User: The target is a tail fiber assembly protein from Vibrio.

Target sequence: MLVSFKCNNIQYVNIPVEQLDNFELTDLEKNSIIKEAEWRDTKKERDALLFQCDWTQMPDAQLDEAKKIEFLTYRQDLRDIPQTYSNPGDVVWPIKPTI

Starting antibody Fv, numbered sequentially along each chain: VH: EVQLVESGGGLVQPGGSLRLSCAASGFTFSYSIMHWVRQAPGKGLEWVAYIYPYNGKTSYADSVKGRFTISADTSKNTAYLQMNSLRAEDTAVYYCARTDPASFDGLDYWGQGTLVTVSS VL: DIQMTQSPSSLSASVGDRVTITCRASQSILTFLAWYQQKPGKAPKLLIYSASSLQSGVPSRFSGSRSGTDFTLTISSLQPEDFATYYCQQFFSVEYTWTFGQGTKVEIK

Folding the sequences together gives this model.
């Protein structure tokens, strides 16, 4: 996992997380940097899962109405992840509907 | 039967332009993600671009941004790659490939490729 | 951009050997990784998708696995027809490029 942060008025970009201990940072600051990067990565994973099922939103997708509703619910649950969970480590990913 | 047929390759001078075509059949083109992948002589594969004809979303490799444009004509089941400001390093075999978004299987079908040579 | 680091760049092995090729992603890509085989003068062929799923028509001696951001292609018993170059590719996000590893050339001796 790569992190980006400011330390001693210097902006560091794409630093491997295992190198954070080499910087003058408190444990609280390190935890905040890690949590921010974990949310960024979690939102990327959520967006990749949304992209994977975008085809289900086409007006003439080869799906019955029950499956369309299942995918609408799944996609809404994905979009709500940042509001549903306080910590990215606690995310329980919704199960993708089967076809 | 899924088929992808590339055309439009050839010899072109640096700074020139060329348009590649990928004629698709045997699947629902508008729901598929269409890609261009190139391979320079003796080198590895380089992904170039994709288009999702459903929503017109596109993405490009940094090496071609601003010079190449991917497009699709769903009425003809054809993807295109417009290549402008060509350079010697653009010399490659260009493959058309697809991703079926329902199964999301990477690049499951490939064309045979078309050679583009950029040379003085 | 997501970098795919593939190793080794080349290897030589005998028929019947177990061959392992690895690919590491620079960030999480879930299971959105595919493996391809390419023979000289031919288009690549999909072997493995979703990190571990075998494409239809691919021999069962090919398998894929994932551990975090580390992905492995295994050929359990190398055959003469497996002489080829192998590529990994990530296809994680519409916001990122769909990058290939640099390839692994497998030579049979």
């Amino acid at each position: 996992m790569l992190v980006s942060f400011k330390c001693n008025n210097i902006q560091y970009v794409n630093i491997p997380v295992e190198q954070l201990d080499n910087f003058e940072l408190t444990d609280l600051e390190k935890n905040s940097i890690i949590k921010e990067a974990e949310w960024r990565d979690t939102k990327k994973e959520r967006d990749a899962l949304l992209f994977q099922c975008d085809w289900t939103q086409m007006p003439d997708a080869q799906l019955d109405e029950a499956k369309k509703i299942e995918f609408l619910t799944y996609r809404q649950d994905l979009r709500d992840i940042p509001q549903t969970y306080s910590n990215p480590g606690d995310v329980v990913w919704p199960i993708k509907p089967t076809i | 039967e899924v088929q992808l047929v590339e055309s439009g390759g050839g010899l072109v001078q640096p700074g020139g332009s060329l348009r590649l075509s990928c004629a698709a059949s045997g699947f629902t083109f508008s729901y598929s993600i269409m890609h261009w992948v190139r391979q320079a002589p003796g080198k590895g594969l380089e992904w170039v671009a994709y288009i999702y004809p459903y929503n017109g979303k596109t993405s490009y490799a940094d090496s071609v941004k601003g010079r190449f444009t991917i497009s699709a004509d769903t009425s003809k089941n054809t993807a295109y790659l417009q290549m402008n400001s060509l350079r010697a390093e653009d010399t490659a075999v260009y493959y058309c490939a697809r991703t079926d978004p329902a199964s999301f299987d990477g690049l499951d079908y490939w064309g045979q490729g078309t050679l583009v040579t950029v040379s003085s | 951009d997501i970098q795919m680091t593939q190793s080794p760049s080349s290897l030589s092995a005998s028929v019947g050997d177990r061959v392992t090729i690895t690919c590491r992603a620079s960030q999480s890509i879930l299971t959105f990784l595919a493996w391809y085989q390419q023979k000289p003068g031919k288009a690549p062929k999909l072997l493995i998708y979703s990190a571990s799923s075998l494409q239809s028509g691919v021999p069962s001696r090919f398998s894929g696995s994932r551990s975090g951001t580390d992905f492995t292609l295994t050929i359990s018993s190398l055959q003469p027809e497996d002489f080829a170059t192998y590529y990994c590719q990530q296809f994680f996000s519409v916001e990122y490029t769909w990058t290939f590893g640099q390839g692994t050339k497998v030579e049979i001796k």

All structures here are predictions, and every statement about binding rests on their computed interfaces, not on measurement.

The first variant combines heavy A102Y with light S93T. Heavy Ala102, in CDR-H3, lies against target Trp55, while light Ser93, in CDR-L3, has no consistent contact. What happens?

Advisor: The pair is predicted to impair binding, so the starting design remains the template, the best design so far. No reliable pose emerges. Tyrosine may be too bulky beside target Trp55, but either substitution could be responsible.

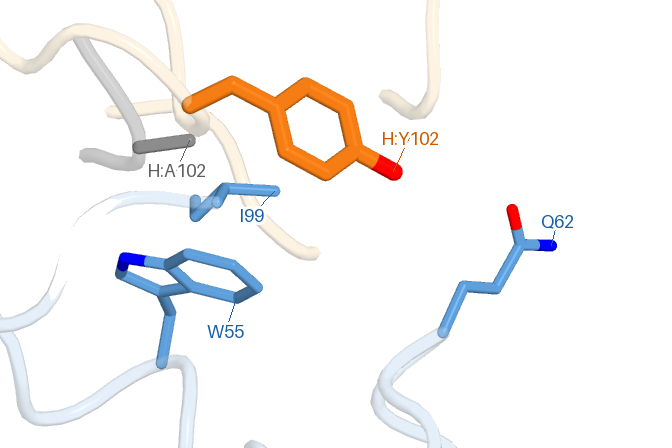
Heavy A102Y near target Trp55, Gln62 and Ile99, with the old side chain gray, the new one orange and target residues blue. Throughout, dashed lines are the polar contacts of just the one model drawn; the text counts only contacts that most of the models share.

User: Light Ser28, in CDR-L1, hydrogen-bonds to target Glu45. What does S28T do?

Advisor: It is predicted to impair binding, and the placement of the antibody becomes uncertain. Threonine retains a hydroxyl, so the loss has no obvious explanation. Serine stays.

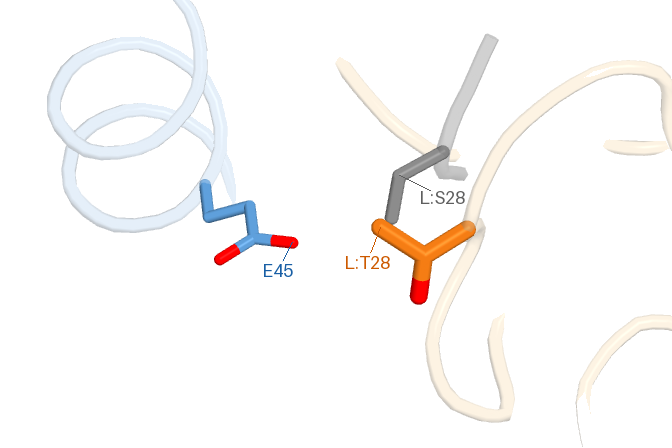
Light S28T beside target Glu45.

User: How about light L30G, where the CDR-L1 leucine rests on target Glu45 and Leu49?

Advisor: Binding is predicted to be impaired, with no dependable pose, and the template is unchanged. Glycine probably gives up nonpolar contact with the target helix while also loosening the loop.

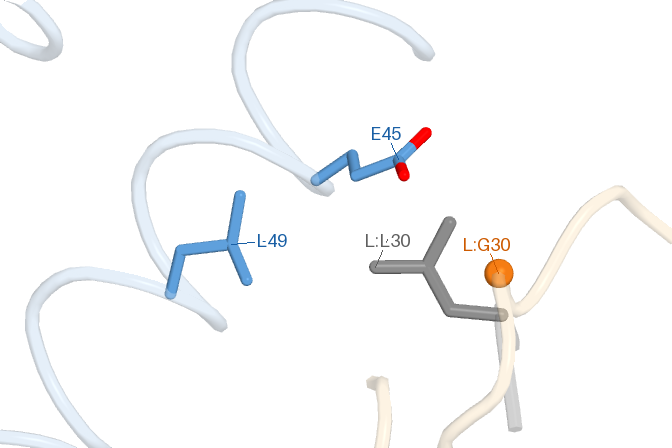
Light L30G with target Glu45 and Leu49.

User: Suppose light S28T and S93T come together. Ser28 has its hydrogen bond to target Glu45, and Ser93 has no regular partner.

Advisor: This variant is also predicted to impair binding and is dropped. The complex is poorly defined. Since S28T is unfavorable alone, the result says little about S93T.

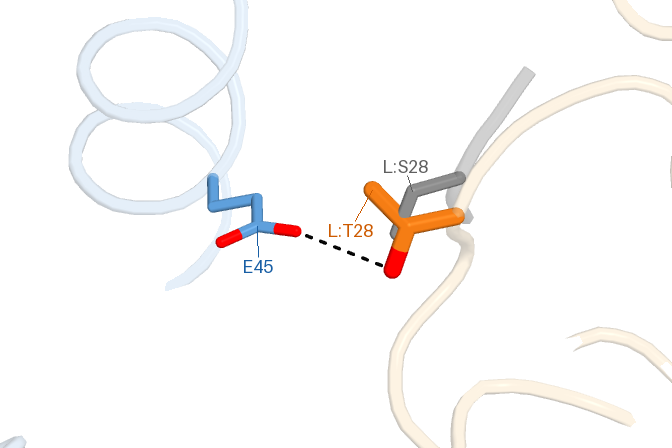
Light S28T, from the double variant, next to target Glu45.

User: Light Glu95, in CDR-L3, makes no stable contact with the target. What about E95L?

Advisor: The substitution is predicted to impair binding, leaving no trustworthy pose, so glutamate stays. The template's contacts don't explain this, though the charge might matter to the loop or its surroundings.

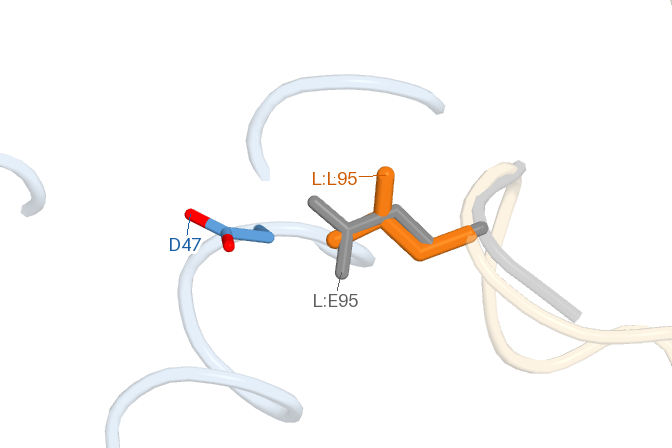
Light E95L near target Asp47.

User: Next is heavy I33K with light F32V. Heavy Ile33, in CDR-H1, touches target Phe51, and light Phe32, in CDR-L1, covers target Ala48 and Gln52.

Advisor: Together they are predicted to impair binding, and neither is kept. The arrangement of the complex is unclear. A charge beside an aromatic ring and a shortened hydrophobic side chain are both plausible liabilities, but this variant cannot separate them.

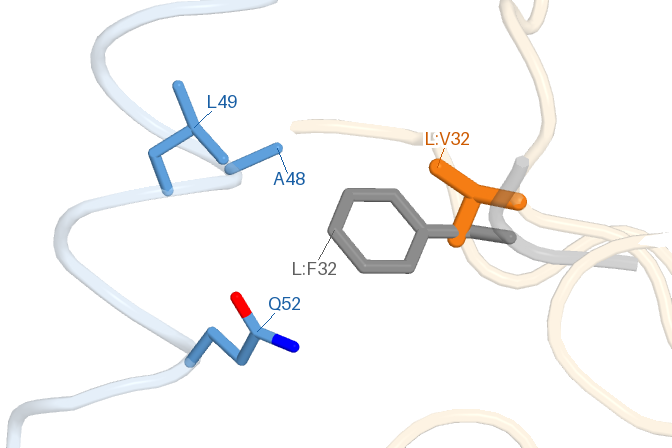
Light F32V with target Ala48, Leu49 and Gln52, the variant superimposed on the template's pose.

User: And light Q27N with light F32L? In CDR-L1, Gln27 only grazes target Lys44, while Phe32 meets target Ala48 and Gln52.

Advisor: Impaired binding is again the prediction, without a settled pose, so the template stands. Leucine may cover the helix less well than a flat ring does, although Q27N could contribute.

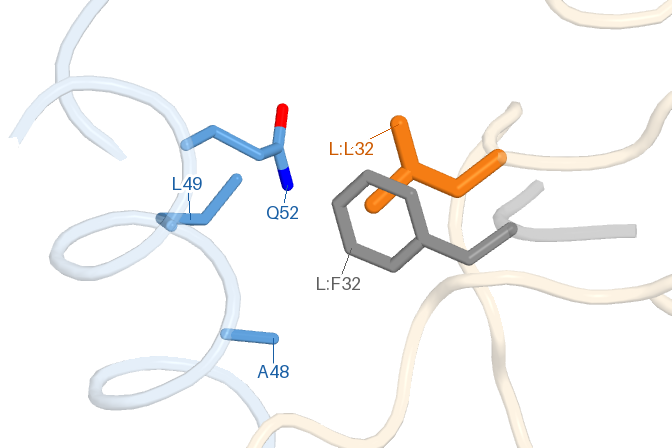
Light F32L facing target Ala48, Leu49 and Gln52.

User: Heavy Ser103, in CDR-H3, has no lasting target contact. Does S103T matter?

Advisor: It is predicted to leave binding about the same. Threonine finds no regular partner either, which probably explains the tolerance. The template keeps serine.

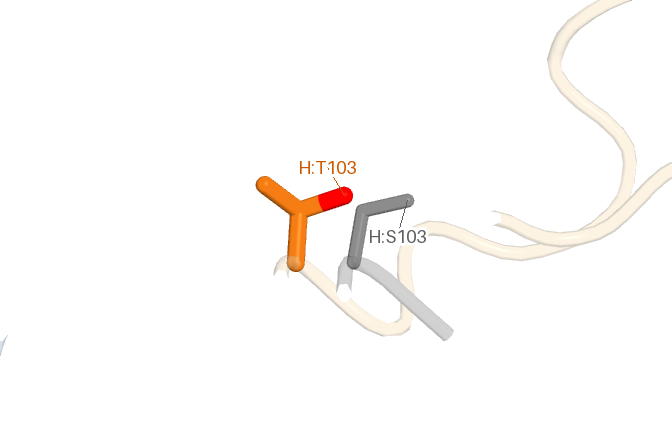
Heavy S103T, with no target residue close enough to be drawn.

User: What does light F32V do alone, replacing the ring that lies over target Ala48 and Gln52?

Advisor: On its own it is predicted to impair binding, and no convincing pose forms. Valine probably cannot span the same surface. Every variant replacing this ring has fared worse, which suggests it matters, and Phe32 stays.

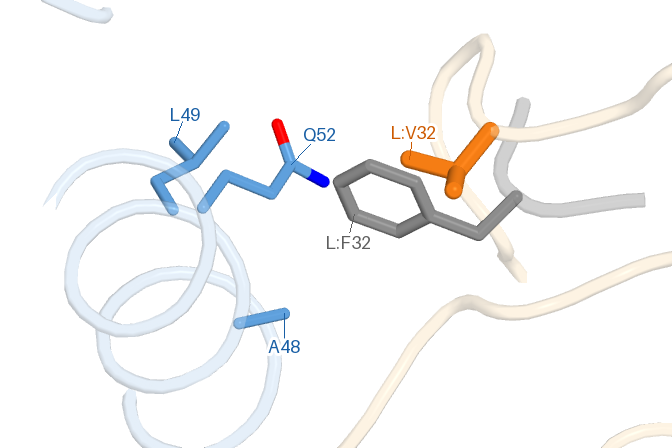
Light F32V alone, with target Ala48, Leu49 and Gln52.

User: Consider heavy I33M with light S28G. Heavy Ile33 contacts target Phe51, and light Ser28 hydrogen-bonds to target Glu45.

Advisor: The combination is predicted to impair binding and is set aside. Its docking is uncertain. Glycine loses the hydroxyl, and methionine is more flexible than isoleucine, so either might be the cause.

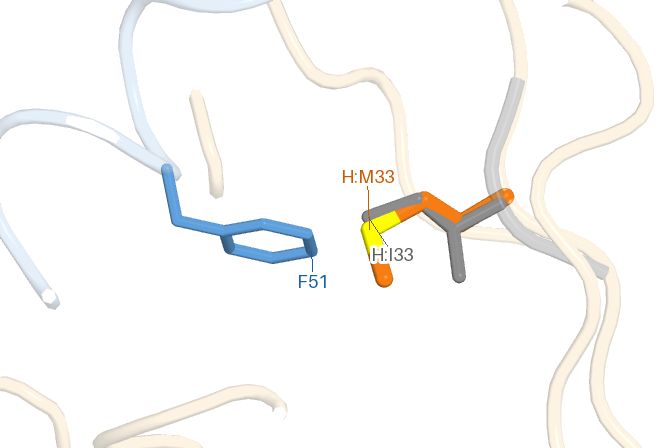
Heavy I33M beside target Phe51, the variant overlaid on the template's pose.

User: Light Phe92, in CDR-L3, lies across target Lys44, Glu45 and Ala48. How does F92I fare?

Advisor: Isoleucine is predicted to impair binding, with no well-defined complex. The ring presumably covers the alanine and the carbon stems of the charged residues better than a smaller, branched group can. Phenylalanine remains.

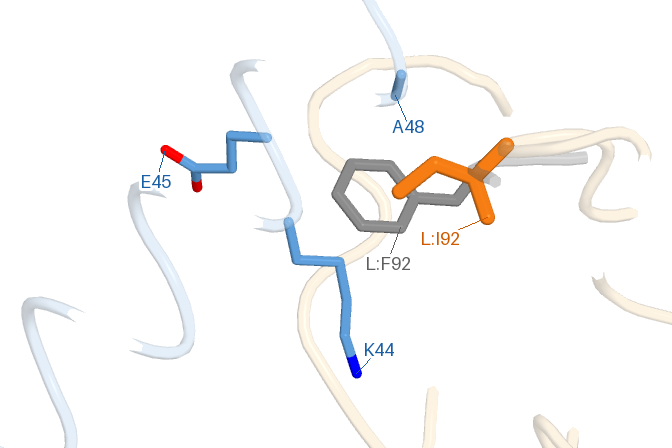
Light F92I against target Lys44, Glu45 and Ala48.

User: What if light Leu30, which contacts target Glu45 and Leu49, is changed by L30T?

Advisor: That is predicted to impair binding too, and the pose is unreliable. Together with the glycine result, it suggests this position needs leucine's nonpolar reach. The template is still the starting design.

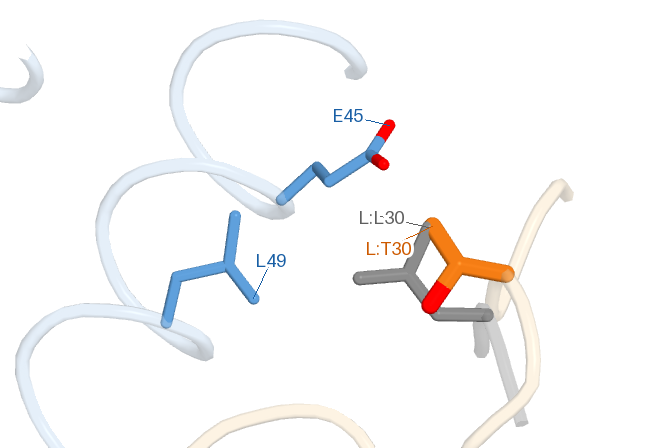
Light L30T near target Glu45 and Leu49.

User: Heavy Tyr52, in CDR-H2, sits against target Phe51 and Met58. What follows from Y52W?

Advisor: Tryptophan is predicted to improve binding, and this variant becomes the template. It keeps both contacts and also reaches target Asp54. The broader ring system probably covers more of the surface where the helix runs into a loop.

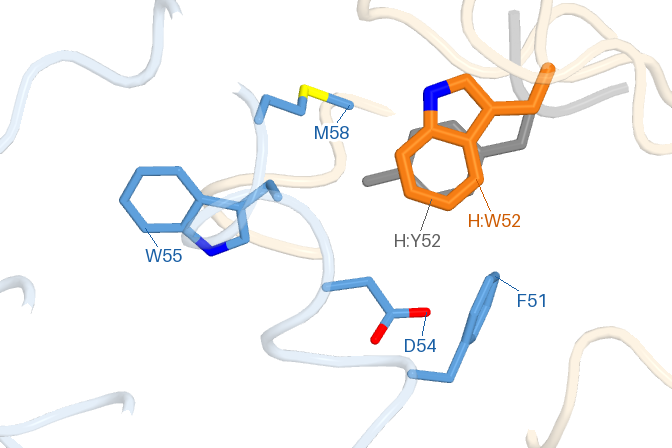
Heavy Y52W among target Phe51, Asp54, Trp55 and Met58.

User: What about S28R at light Ser28, the hydrogen-bond partner of target Glu45?

Advisor: Binding is predicted to improve, so Arg28 joins heavy Trp52 in the template. The arginine forms salt bridges with target Glu38 and Glu45. Its length and positive charge appear to suit this acidic stretch of helix, where serine engages only the nearer glutamate.

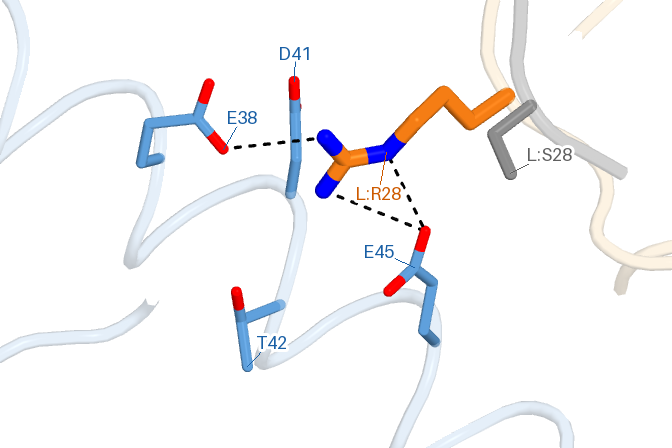
Light S28R with target Glu38, Asp41, Thr42 and Glu45.

User: Now take light S93T with light V94A. Val94 touches target Phe51 in the starting design, but in the present template neither CDR-L3 residue holds a consistent contact.

Advisor: The two are predicted to improve binding, and both enter the template. Light Thr93 now rests on target Phe51, and light Ala94 on target Lys44. A smaller side chain at 94 may let the loop settle while threonine's methyl adds contact, but neither can be credited alone. The earlier S93T variants had different partners and a different template.

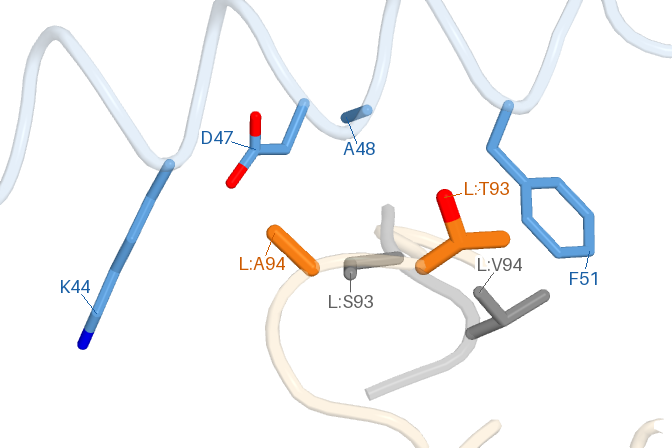
Light V94A and S93T with target Lys44, Asp47, Ala48 and Phe51, the old binder superimposed on the new pose.

User: Light Arg28 pairs with target Glu38 and Glu45. What is the effect of R28T?

Advisor: It is predicted to impair binding severely, so arginine stays. Threonine touches and hydrogen-bonds to target Glu45, but both salt bridges vanish.

CDR-L3 contacts shift as well. Light Thr93 moves from target Phe51 to Ala48, and light Ala94 from target Lys44 to Phe51. Light Glu95 loses the salt bridge it makes with target Lys44 in the template, while light Tyr96 gains a hydrogen bond to that lysine. The arginine's charge pairing therefore seems to help position the light chain beyond its own site.

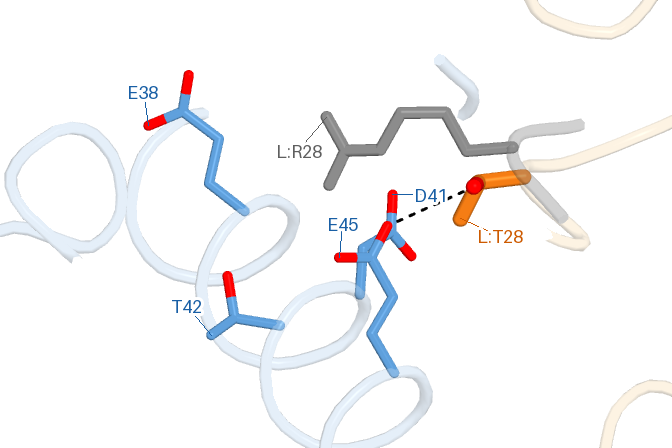
Light R28T with target Glu38, Asp41, Thr42 and Glu45.

User: Light Ala94 contacts target Lys44. How does A94P compare?

Advisor: Predicted binding is essentially unchanged, and the template retains alanine. Proline leans on target Phe51 instead, so one small contact may simply stand in for another.

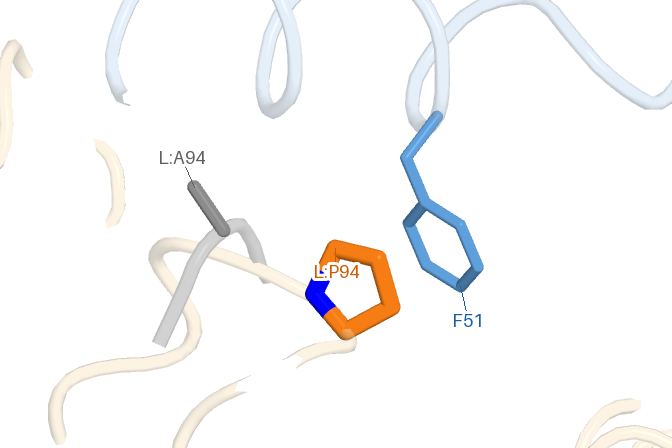
Light A94P beside target Phe51, the old binder overlaid on the new pose.

User: Heavy Tyr31, in CDR-H1, touches target Met58 and Asp60 and hydrogen-bonds to the aspartate. What does Y31F do?

Advisor: It is predicted to make little difference to binding, and tyrosine is kept. Phenylalanine holds on to target Met58 but loses Asp60, suggesting that the hydrogen bond adds little. Water may compete for it.

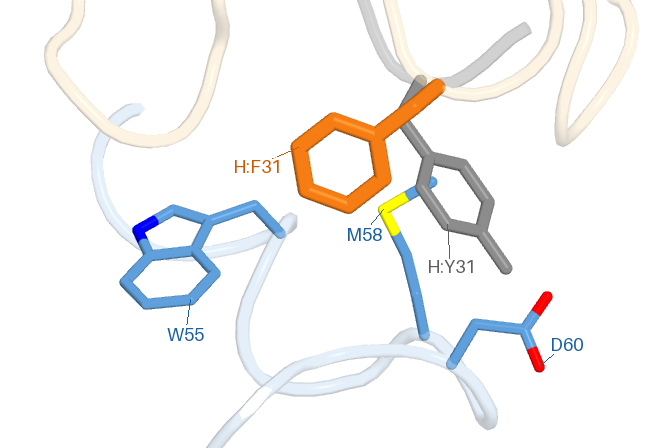
Heavy Y31F near target Trp55, Met58 and Asp60.

User: Which design is best overall, and what does this target want from a binder?

Advisor: The best carries heavy Y52W and light S28R, S93T and V94A. It is predicted to bind far better than the starting design, although its modelled interface is only moderately certain.

Final sequence: VH: EVQLVESGGGLVQPGGSLRLSCAASGFTFSYSIMHWVRQAPGKGLEWVAYIWPYNGKTSYADSVKGRFTISADTSKNTAYLQMNSLRAEDTAVYYCARTDPASFDGLDYWGQGTLVTVSS VL: DIQMTQSPSSLSASVGDRVTITCRASQRILTFLAWYQQKPGKAPKLLIYSASSLQSGVPSRFSGSRSGTDFTLTISSLQPEDFATYYCQQFFTAEYTWTFGQGTKVEIK

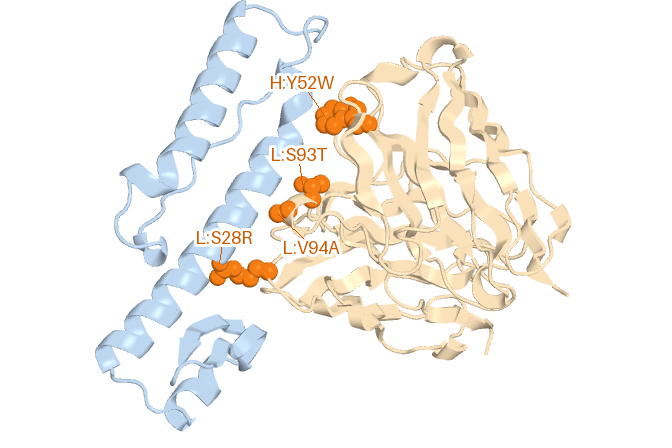
The final complex, with the target pale blue, the binder pale orange and the side chains that differ from the start as orange spheres.

The predictions favor charge pairing at one end of the target's helical site and broad nonpolar cover along the rest. At the charged end, light 28 wants a long, positive side chain that reaches target Glu38 and Glu45, while light Glu95 pairs with target Lys44. In the middle, the favored residues are light Leu30 against target Leu49 and the rings of light Phe32 and Phe92 around target Ala48. Light Thr93 works alongside a compact alanine or proline at light 94.

Toward the far end, a large aromatic at heavy 52 is favored, with tryptophan touching target Phe51, Asp54, Trp55 and Met58 in the final model. Heavy Tyr54 and either tyrosine or phenylalanine at heavy 31 also meet target Met58. Heavy Ile33 and Phe104 flank target Phe51, and heavy Pro101 and Ala102 lie against target Trp55, though none of these four is changed in isolation.

The predictions argue against a short, neutral residue at light 28, smaller side chains at light 30, 32 or 92, and replacing light Glu95 with leucine. Bulk at heavy 102 and charge at heavy 33 are also suspect, but that evidence comes only from paired substitutions.